Engineer: The target is a YbaB/EbfC DNA-binding family protein from Actinoplanes.

Target sequence: MPQDPDDLLIDWQQRVGQQTEASRELSHRMQQVNGSAESPDGDVVVTVDHAGGLSSLTLADEAMRLYPEELAELIMATNRRAQSRLSEEMGELVKGMFGSDSATTSFIAGTYAEQFPASEDDEREGRGR

Starting minibinder: MSKKEAIEYFKAELEIEQEIFKELKEEMKEMPKDSEDRFELMIKVANVLEQVEDLKSILEEME

Analyst: All structures and mutation effects here are computed, not measured.

Engineer: The first trial makes Y9G, E13R, E36M and F39Y. Binder Y9 and E13 contact target W12, while E36 and F39 meet target H50. I claim this variant binds better than the template, our best design so far.

Analyst: Disagree; it is predicted to bind worse. M36 and Y39 lie against target H50 and A51, but G9 loses its contacts. Glycine may also loosen the first helix.

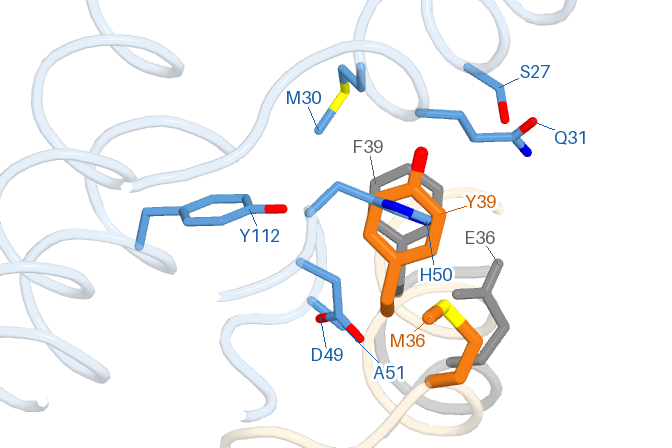
F39Y and E36M near target M30, H50 and A51, with old side chains gray, new ones orange and target residues blue. Each close-up shows one of several predicted models, with close polar atoms joined by dashes; some don't hold up in repeat predictions, and the text doesn't count them.

Engineer: Next come K33S and L55F. K33 grazes target Q115 and F116; L55 rests on target W12. Weaker or stronger?

Analyst: Weaker, the prediction says. S33 settles against Q115 and F116. F55 keeps W12, but binder Y9 and E13 lose it, perhaps crowded out by the ring.

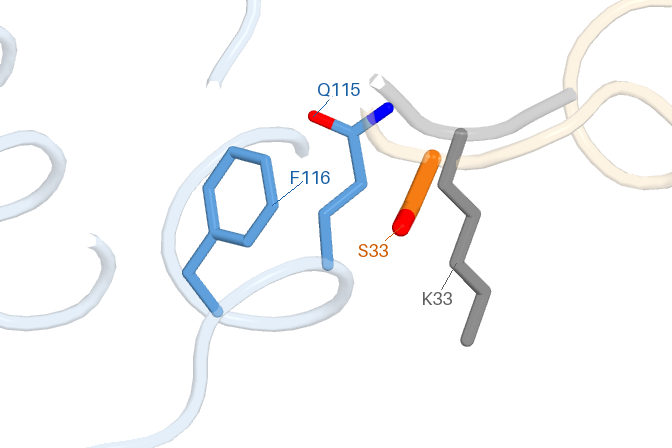
K33S beside target Q115 and F116.

Engineer: Are A6Q, F10L, F39L and L49E tolerated? On the target, A6 brushes P5, F10 covers L8, L9 and W12, F39 meets M30, Q31 and H50, and L49 meets A103 and F107.

Analyst: No, predicted affinity falls sharply. Q6 hydrogen-bonds to P5's backbone and L39 keeps its partners, but L10 disengages and E49 loses F107. Lost hydrophobic contact probably contributes.

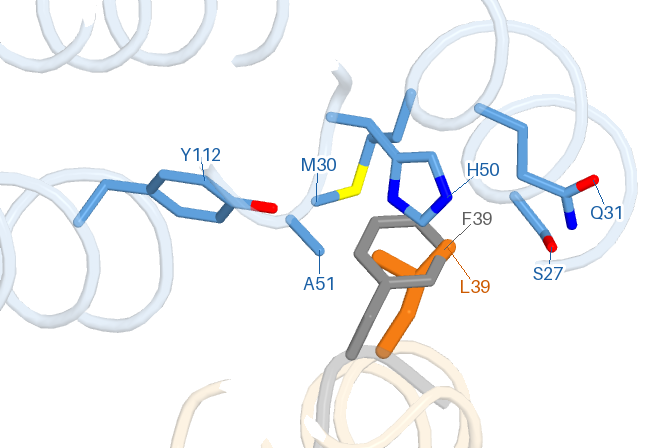
F39L near target M30, Q31 and H50.

Engineer: D34 sits against target G52, G53 and F116, and E36 hydrogen-bonds to target H50. Claim: D34N with E36D binds better.

Analyst: Disagree; the prediction is about equal. N34 loses F116 and the shorter D36 scarcely reaches H50. A new hydrogen bond from binder R38 to target Q115 may compensate.

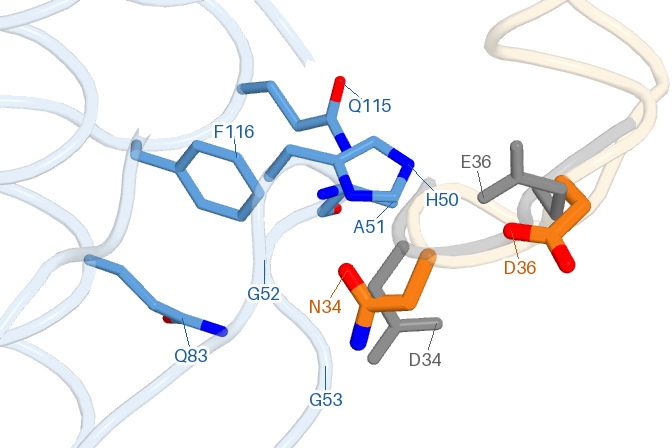
D34N and E36D near target H50, G52, G53 and F116.

Engineer: In the second helix, A46 contacts target F107 and I108, and L49 contacts target A103 and F107. Do A46G and L49A make a weaker or stronger partner?

Analyst: Stronger, as modelled, so this becomes the template. G46's backbone hydrogen-bonds to target T104, and A49 keeps A103. Binder K33 and R38 gain hydrogen bonds to target Q115, as does E40 to target Q31. Smaller side chains may let the helices sit closer.

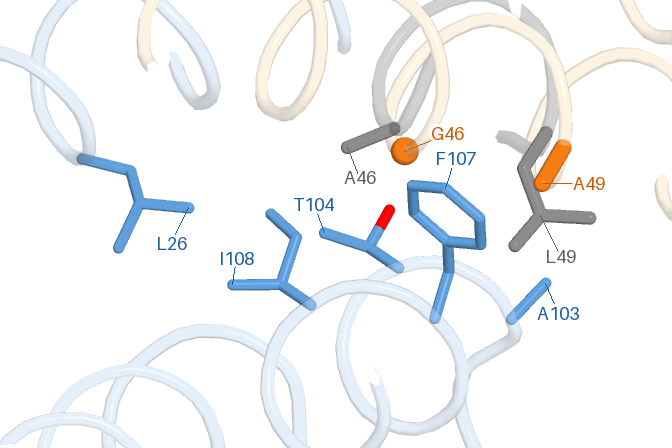
A46G and L49A facing target A103, T104, F107 and I108.

Engineer: Are F10K, E13R, K33E and D54N tolerated? F10 and E13 touch target W12, K33's backbone bonds to target Q115, and D54 forms a salt bridge with target R15.

Analyst: No, predicted affinity drops. K10 and N54 lose their partners, R13 only skims W12, and E33 loses the bond. Removing both an aromatic contact and a charge pair is plausibly costly.

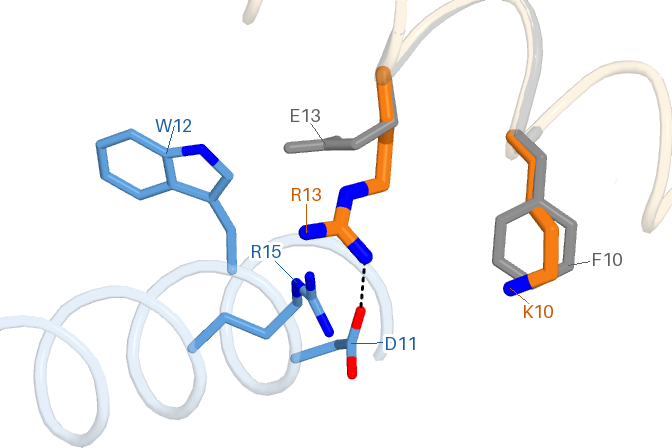
F10K and E13R near target D11, W12 and R15, with the old binder overlaid on the new pose.

Engineer: Take F10W, E13Y, E36R and L55I. E36 bonds to target H50, and the others surround target W12. Claim: this binds better.

Analyst: Disagree; it is predicted to bind far worse. W10 and Y13 touch W12, but W10 loses target L8, I55 hardly reaches W12, and R36 switches to target Q31. Shape may matter here as much as hydrophobicity.

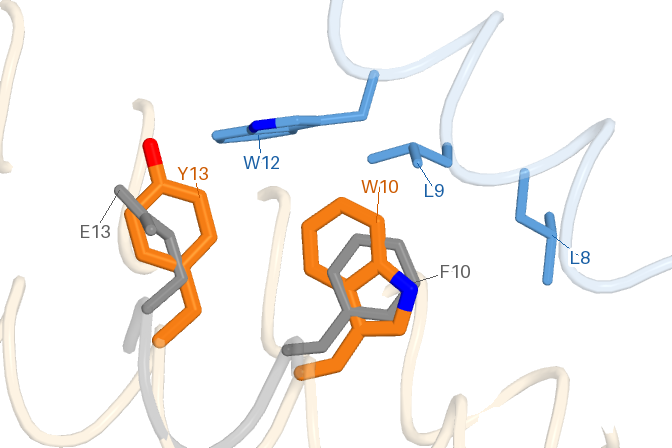
F10W and E13Y near target L8, L9 and W12.

Engineer: Now K22E, E40N, E50W and I58V. K22 has no lasting partner. On the target, E40 bonds to Q31, E50 bonds to A103 and T104, and I58 touches W12. Weaker or stronger?

Analyst: Neither, by prediction. E22 stays free, N40 loses its bond and V58 leaves W12. W50 spreads across target R15, V16 and Q19, possibly offsetting the losses.

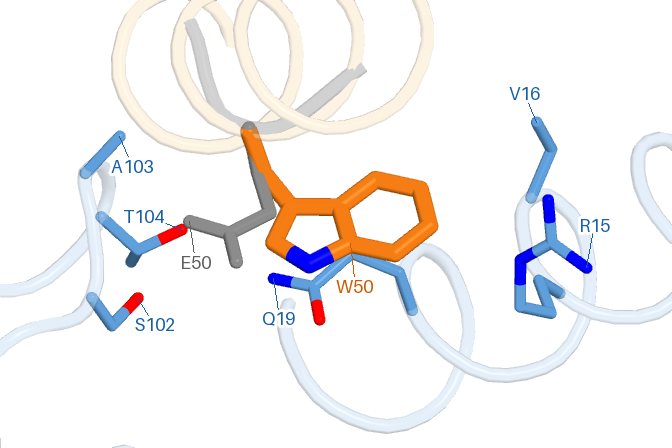
E50W between target R15, V16 and Q19 and target A103 and T104.

Engineer: Are F10K, G46Y, D54S and L55T tolerated? F10 and L55 flank target W12, G46 bonds to target T104, and D54 pairs with target R15.

Analyst: No, the predicted loss is large. K10, S54 and T55 all disengage, Y46 meets target S23, L26 and T104, and the binder shifts. Tyrosine may be too bulky there, though the other losses could suffice.

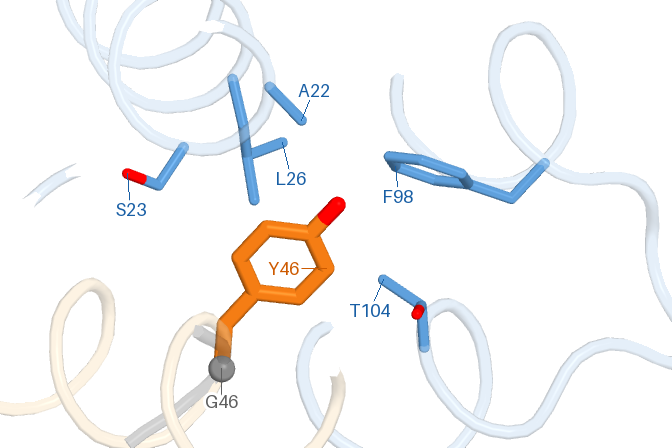
G46Y near target S23, L26 and T104, with the old binder overlaid on the new pose.

Engineer: M1's backbone bonds to target D6, and E13 touches target W12. Claim: M1V with E13Q binds better.

Analyst: Disagree; they are computed to be about equal. V1 keeps the bond and adds target P5 and L9, while Q13 keeps W12. Neither original contact seems to need that exact side chain.

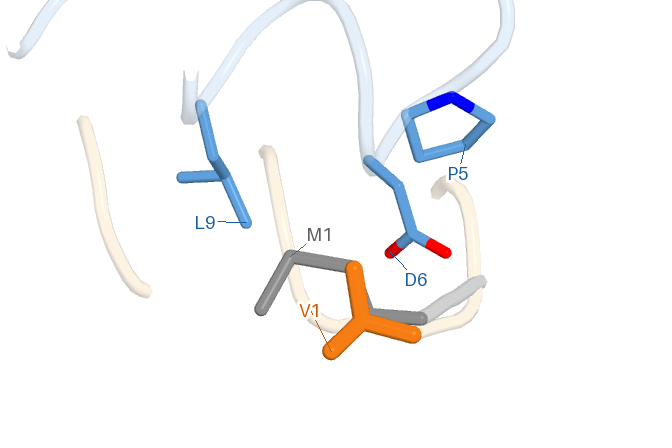
M1V beside target P5, D6 and L9.

Engineer: What about E30K, I43V, N47H and E50F? E30 has no steady partner. On the target, I43 spans S23 to M30, N47 bonds to T20, and E50 bonds to A103 and T104. Weaker or stronger?

Analyst: Neither, the prediction suggests. K30 stays free, V43 makes only light contact, and F50 keeps just target Q19. H47 hydrogen-bonds to S23 and binder E53 to A103's backbone, perhaps balancing things.

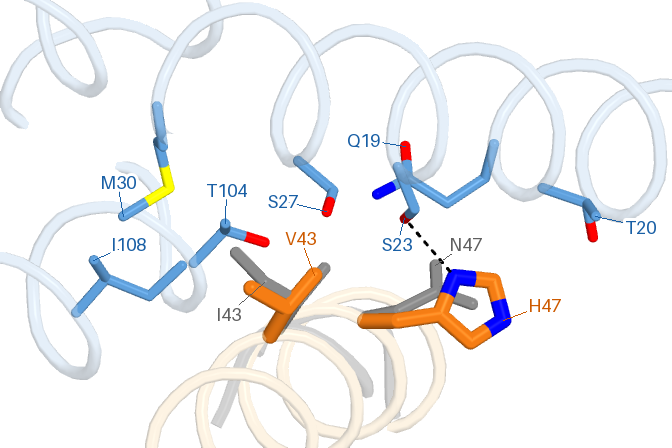
N47H and I43V near target T20, S23, S27 and M30.

Engineer: Are E13D, R38Y, M42L and G46A tolerated? On the target, E13 touches W12, R38 bonds to Q115, M42 contacts F107, I108, T111 and Y112, and G46 bonds to T104.

Analyst: No, modelled affinity declines. D13 hydrogen-bonds to W12 and L42 keeps its partners, but Y38 and A46 lose their bonds. Even a methyl group at 46 may hinder close approach.

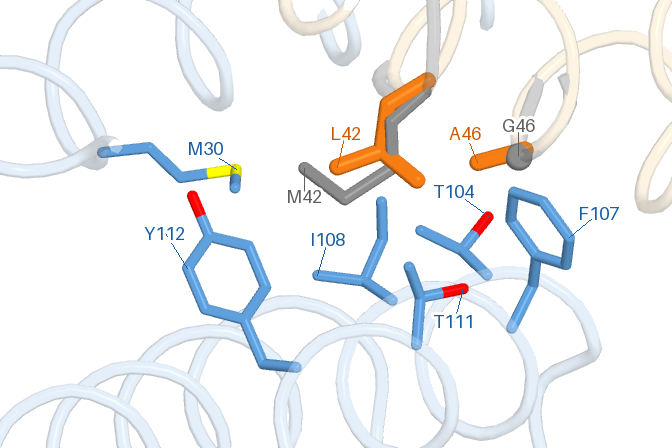
M42L and G46A near target T104, F107, I108 and Y112.

Engineer: M28 contacts target F107; E50 touches target Q19 and bonds to A103 and T104. Claim: M28I with E50L binds better.

Analyst: Disagree; predicted binding is far worse. I28 keeps F107, and L50 meets target Q19 and F98. Hydrogen bonds to target H50, Q31 and T20 also vanish. Other variants tolerate losing E50's bonds, so the cause is unclear.

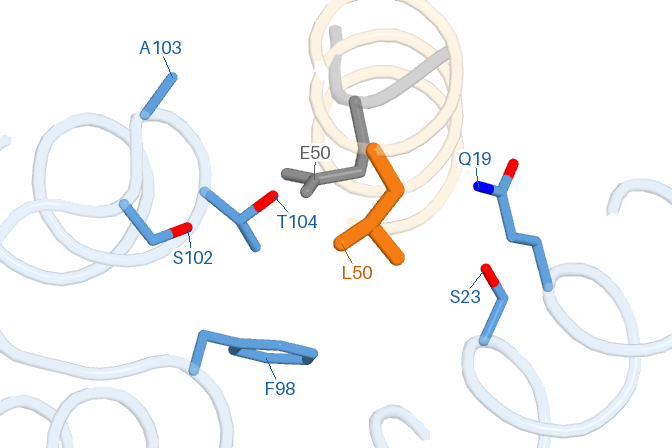
E50L near target Q19, F98, A103 and T104.

Engineer: Consider E40Q, V45K, N47L and L55M. On the target, E40 bonds to Q31, V45 touches F107, N47 bonds to T20, and L55 touches W12. Weaker or stronger?

Analyst: Much weaker, in the prediction. Q40 and L47 lose their bonds, while M55 keeps W12. K45 still meets F107, but binder K25 and M28 lose it, so lysine may disturb that hydrophobic cluster.

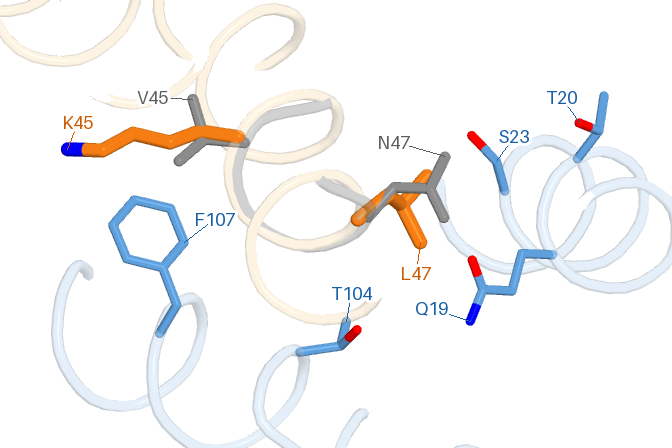
N47L and V45K near target T20, S23 and F107.

Engineer: A6 touches target P5, and I58 touches target W12. Are A6M and I58L tolerated?

Analyst: Yes, with predicted affinity about unchanged. M6 adds target L9 and L58 keeps W12. Lost contacts with target D6 and L8 may cancel any gain.

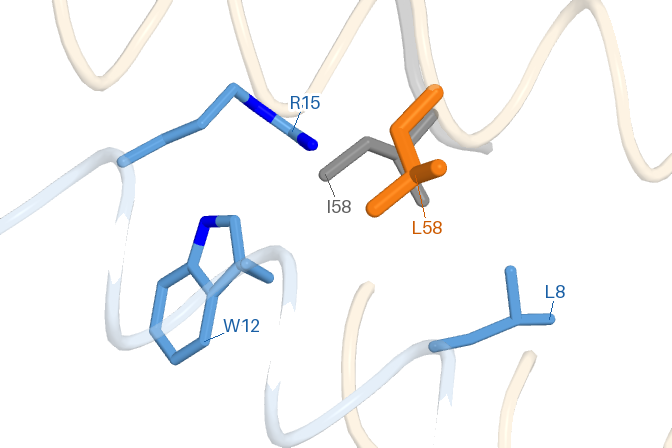
I58L near target L8, W12 and R15.

Engineer: Try K33P, E40N, E50W and L55T. On the target, K33 bonds to Q115, E40 to Q31 and E50 to A103 and T104, while L55 touches W12. Claim: this binds better.

Analyst: Disagree; it is predicted to be about equal. Those bonds go and T55 only grazes W12, but W50 again covers target R15, V16 and Q19. L55 seems replaceable, at least in this combination.

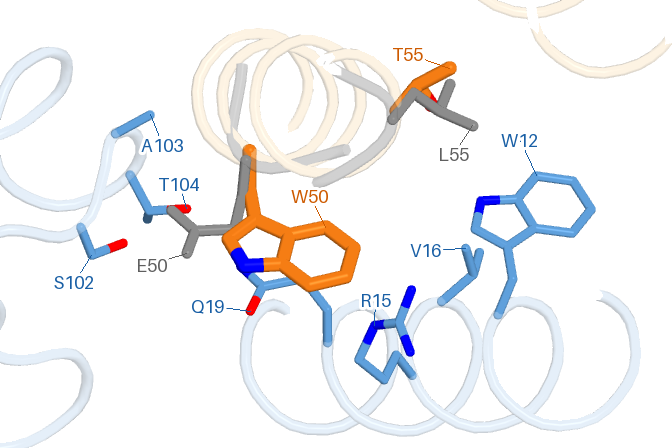
E50W and L55T near target W12, R15, V16 and Q19.

Engineer: F10 covers target L8, L9 and W12, and I58 also meets W12. Do F10D and I58A make a weaker or stronger partner?

Analyst: Far weaker, as computed. Neither replacement holds a contact, and binder E13 loses W12 too. Aspartate and alanine probably leave that hydrophobic patch poorly covered.

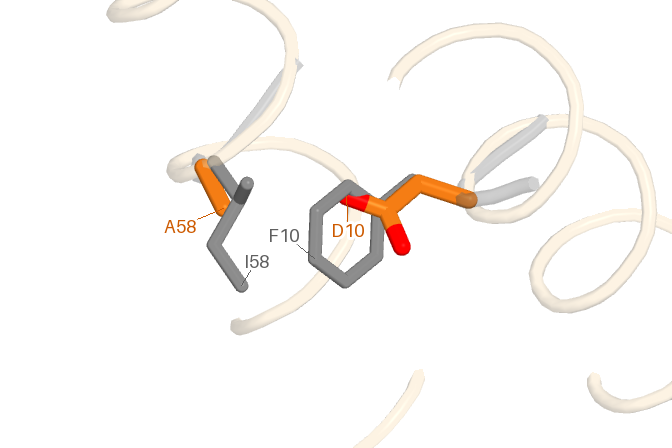
F10D and I58A, with the old binder overlaid on the new pose and no target residue near enough to draw.

Engineer: Are K3H, D34T, V45A and E50G tolerated? On the target, K3 brushes P5, D34 brushes A51 and G53, V45 touches F107, and E50 bonds to A103 and T104.

Analyst: Yes, predicted affinity even improves, making this the template. H3 and A45 keep their partners, while T34 nestles against target A51, G52, G53 and F116. G50 loses its bonds, but binder N47 gains one to target S23 and E53 one to A103. Better loop fit and less bulk may both help.

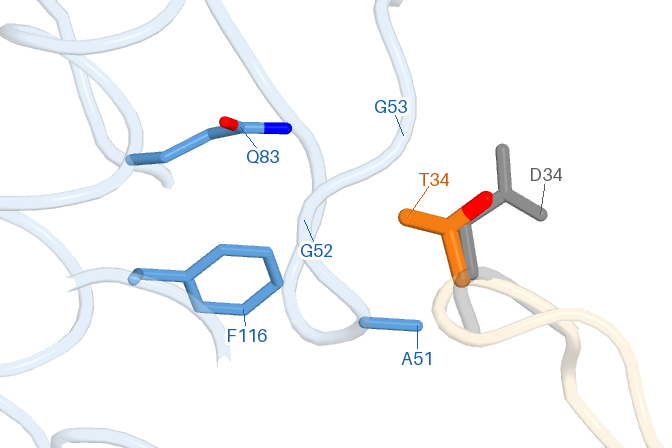
D34T beside target A51, G52, G53 and F116.

Engineer: F10 still covers target L8, L9 and W12, and F21 touches target F107. Claim: F10K with F21W binds better.

Analyst: Disagree; the prediction is worse. W21 keeps F107, but K10 disengages, and binder E13 leaves W12 and lies near the like-charged target D11. Losing F10 is the likelier cause.

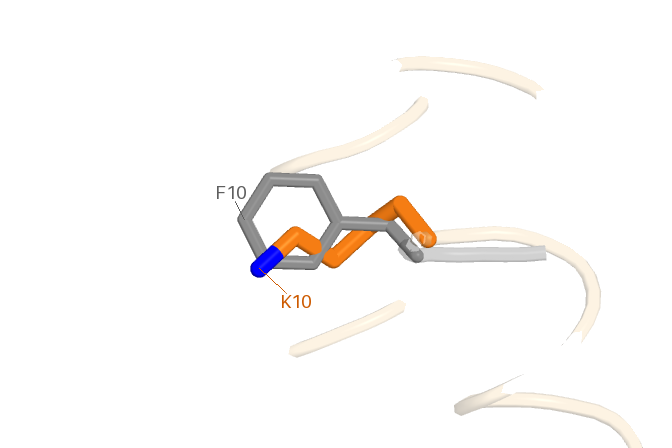
F10K, with the old binder overlaid on the new pose and no target residue near enough to draw.

Engineer: Which design is best overall?

Analyst: The one carrying K3H, D34T, V45A, A46G, L49A and E50G. It is predicted to bind far better than the start, with a confidently modelled interface.

Its sequence: MSHKEAIEYFKAELEIEQEIFKELKEEMKEMPKTSEDRFELMIKAGNVAGQVEDLKSILEEME

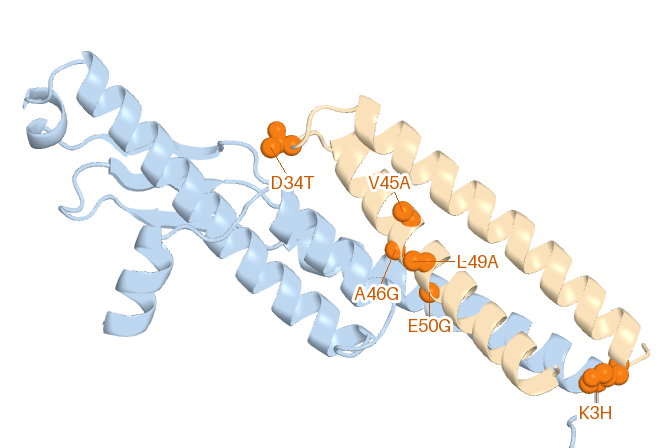
The final complex, with the target pale blue, the binder pale orange and the changed side chains as orange spheres.

Engineer: What does this target want from a binder?

Analyst: The predictions favor hydrophobic cover for target L8, L9 and W12, especially from binder F10, supported by Y9, L55 and I58. Every variant replacing F10 fares worse, though none changes it alone.

Facing target A103, T104 and F107, they favor alanine at binder 45 and 49 and glycine at 46 and 50, although variants with aromatics at 50 hold level. Binder F39, M42 and I43 supply larger hydrophobic contacts, and T34 fits the target's A51–G53 loop. Polar links run from binder N47 to target T20 and S23, R38 to target Q115, and D54 to target R15.

They suggest avoiding charge at binder 10, 45 and 49, bulk at 46, and several simultaneous losses around target W12. Because the mutations come in groups, these preferences remain inferences.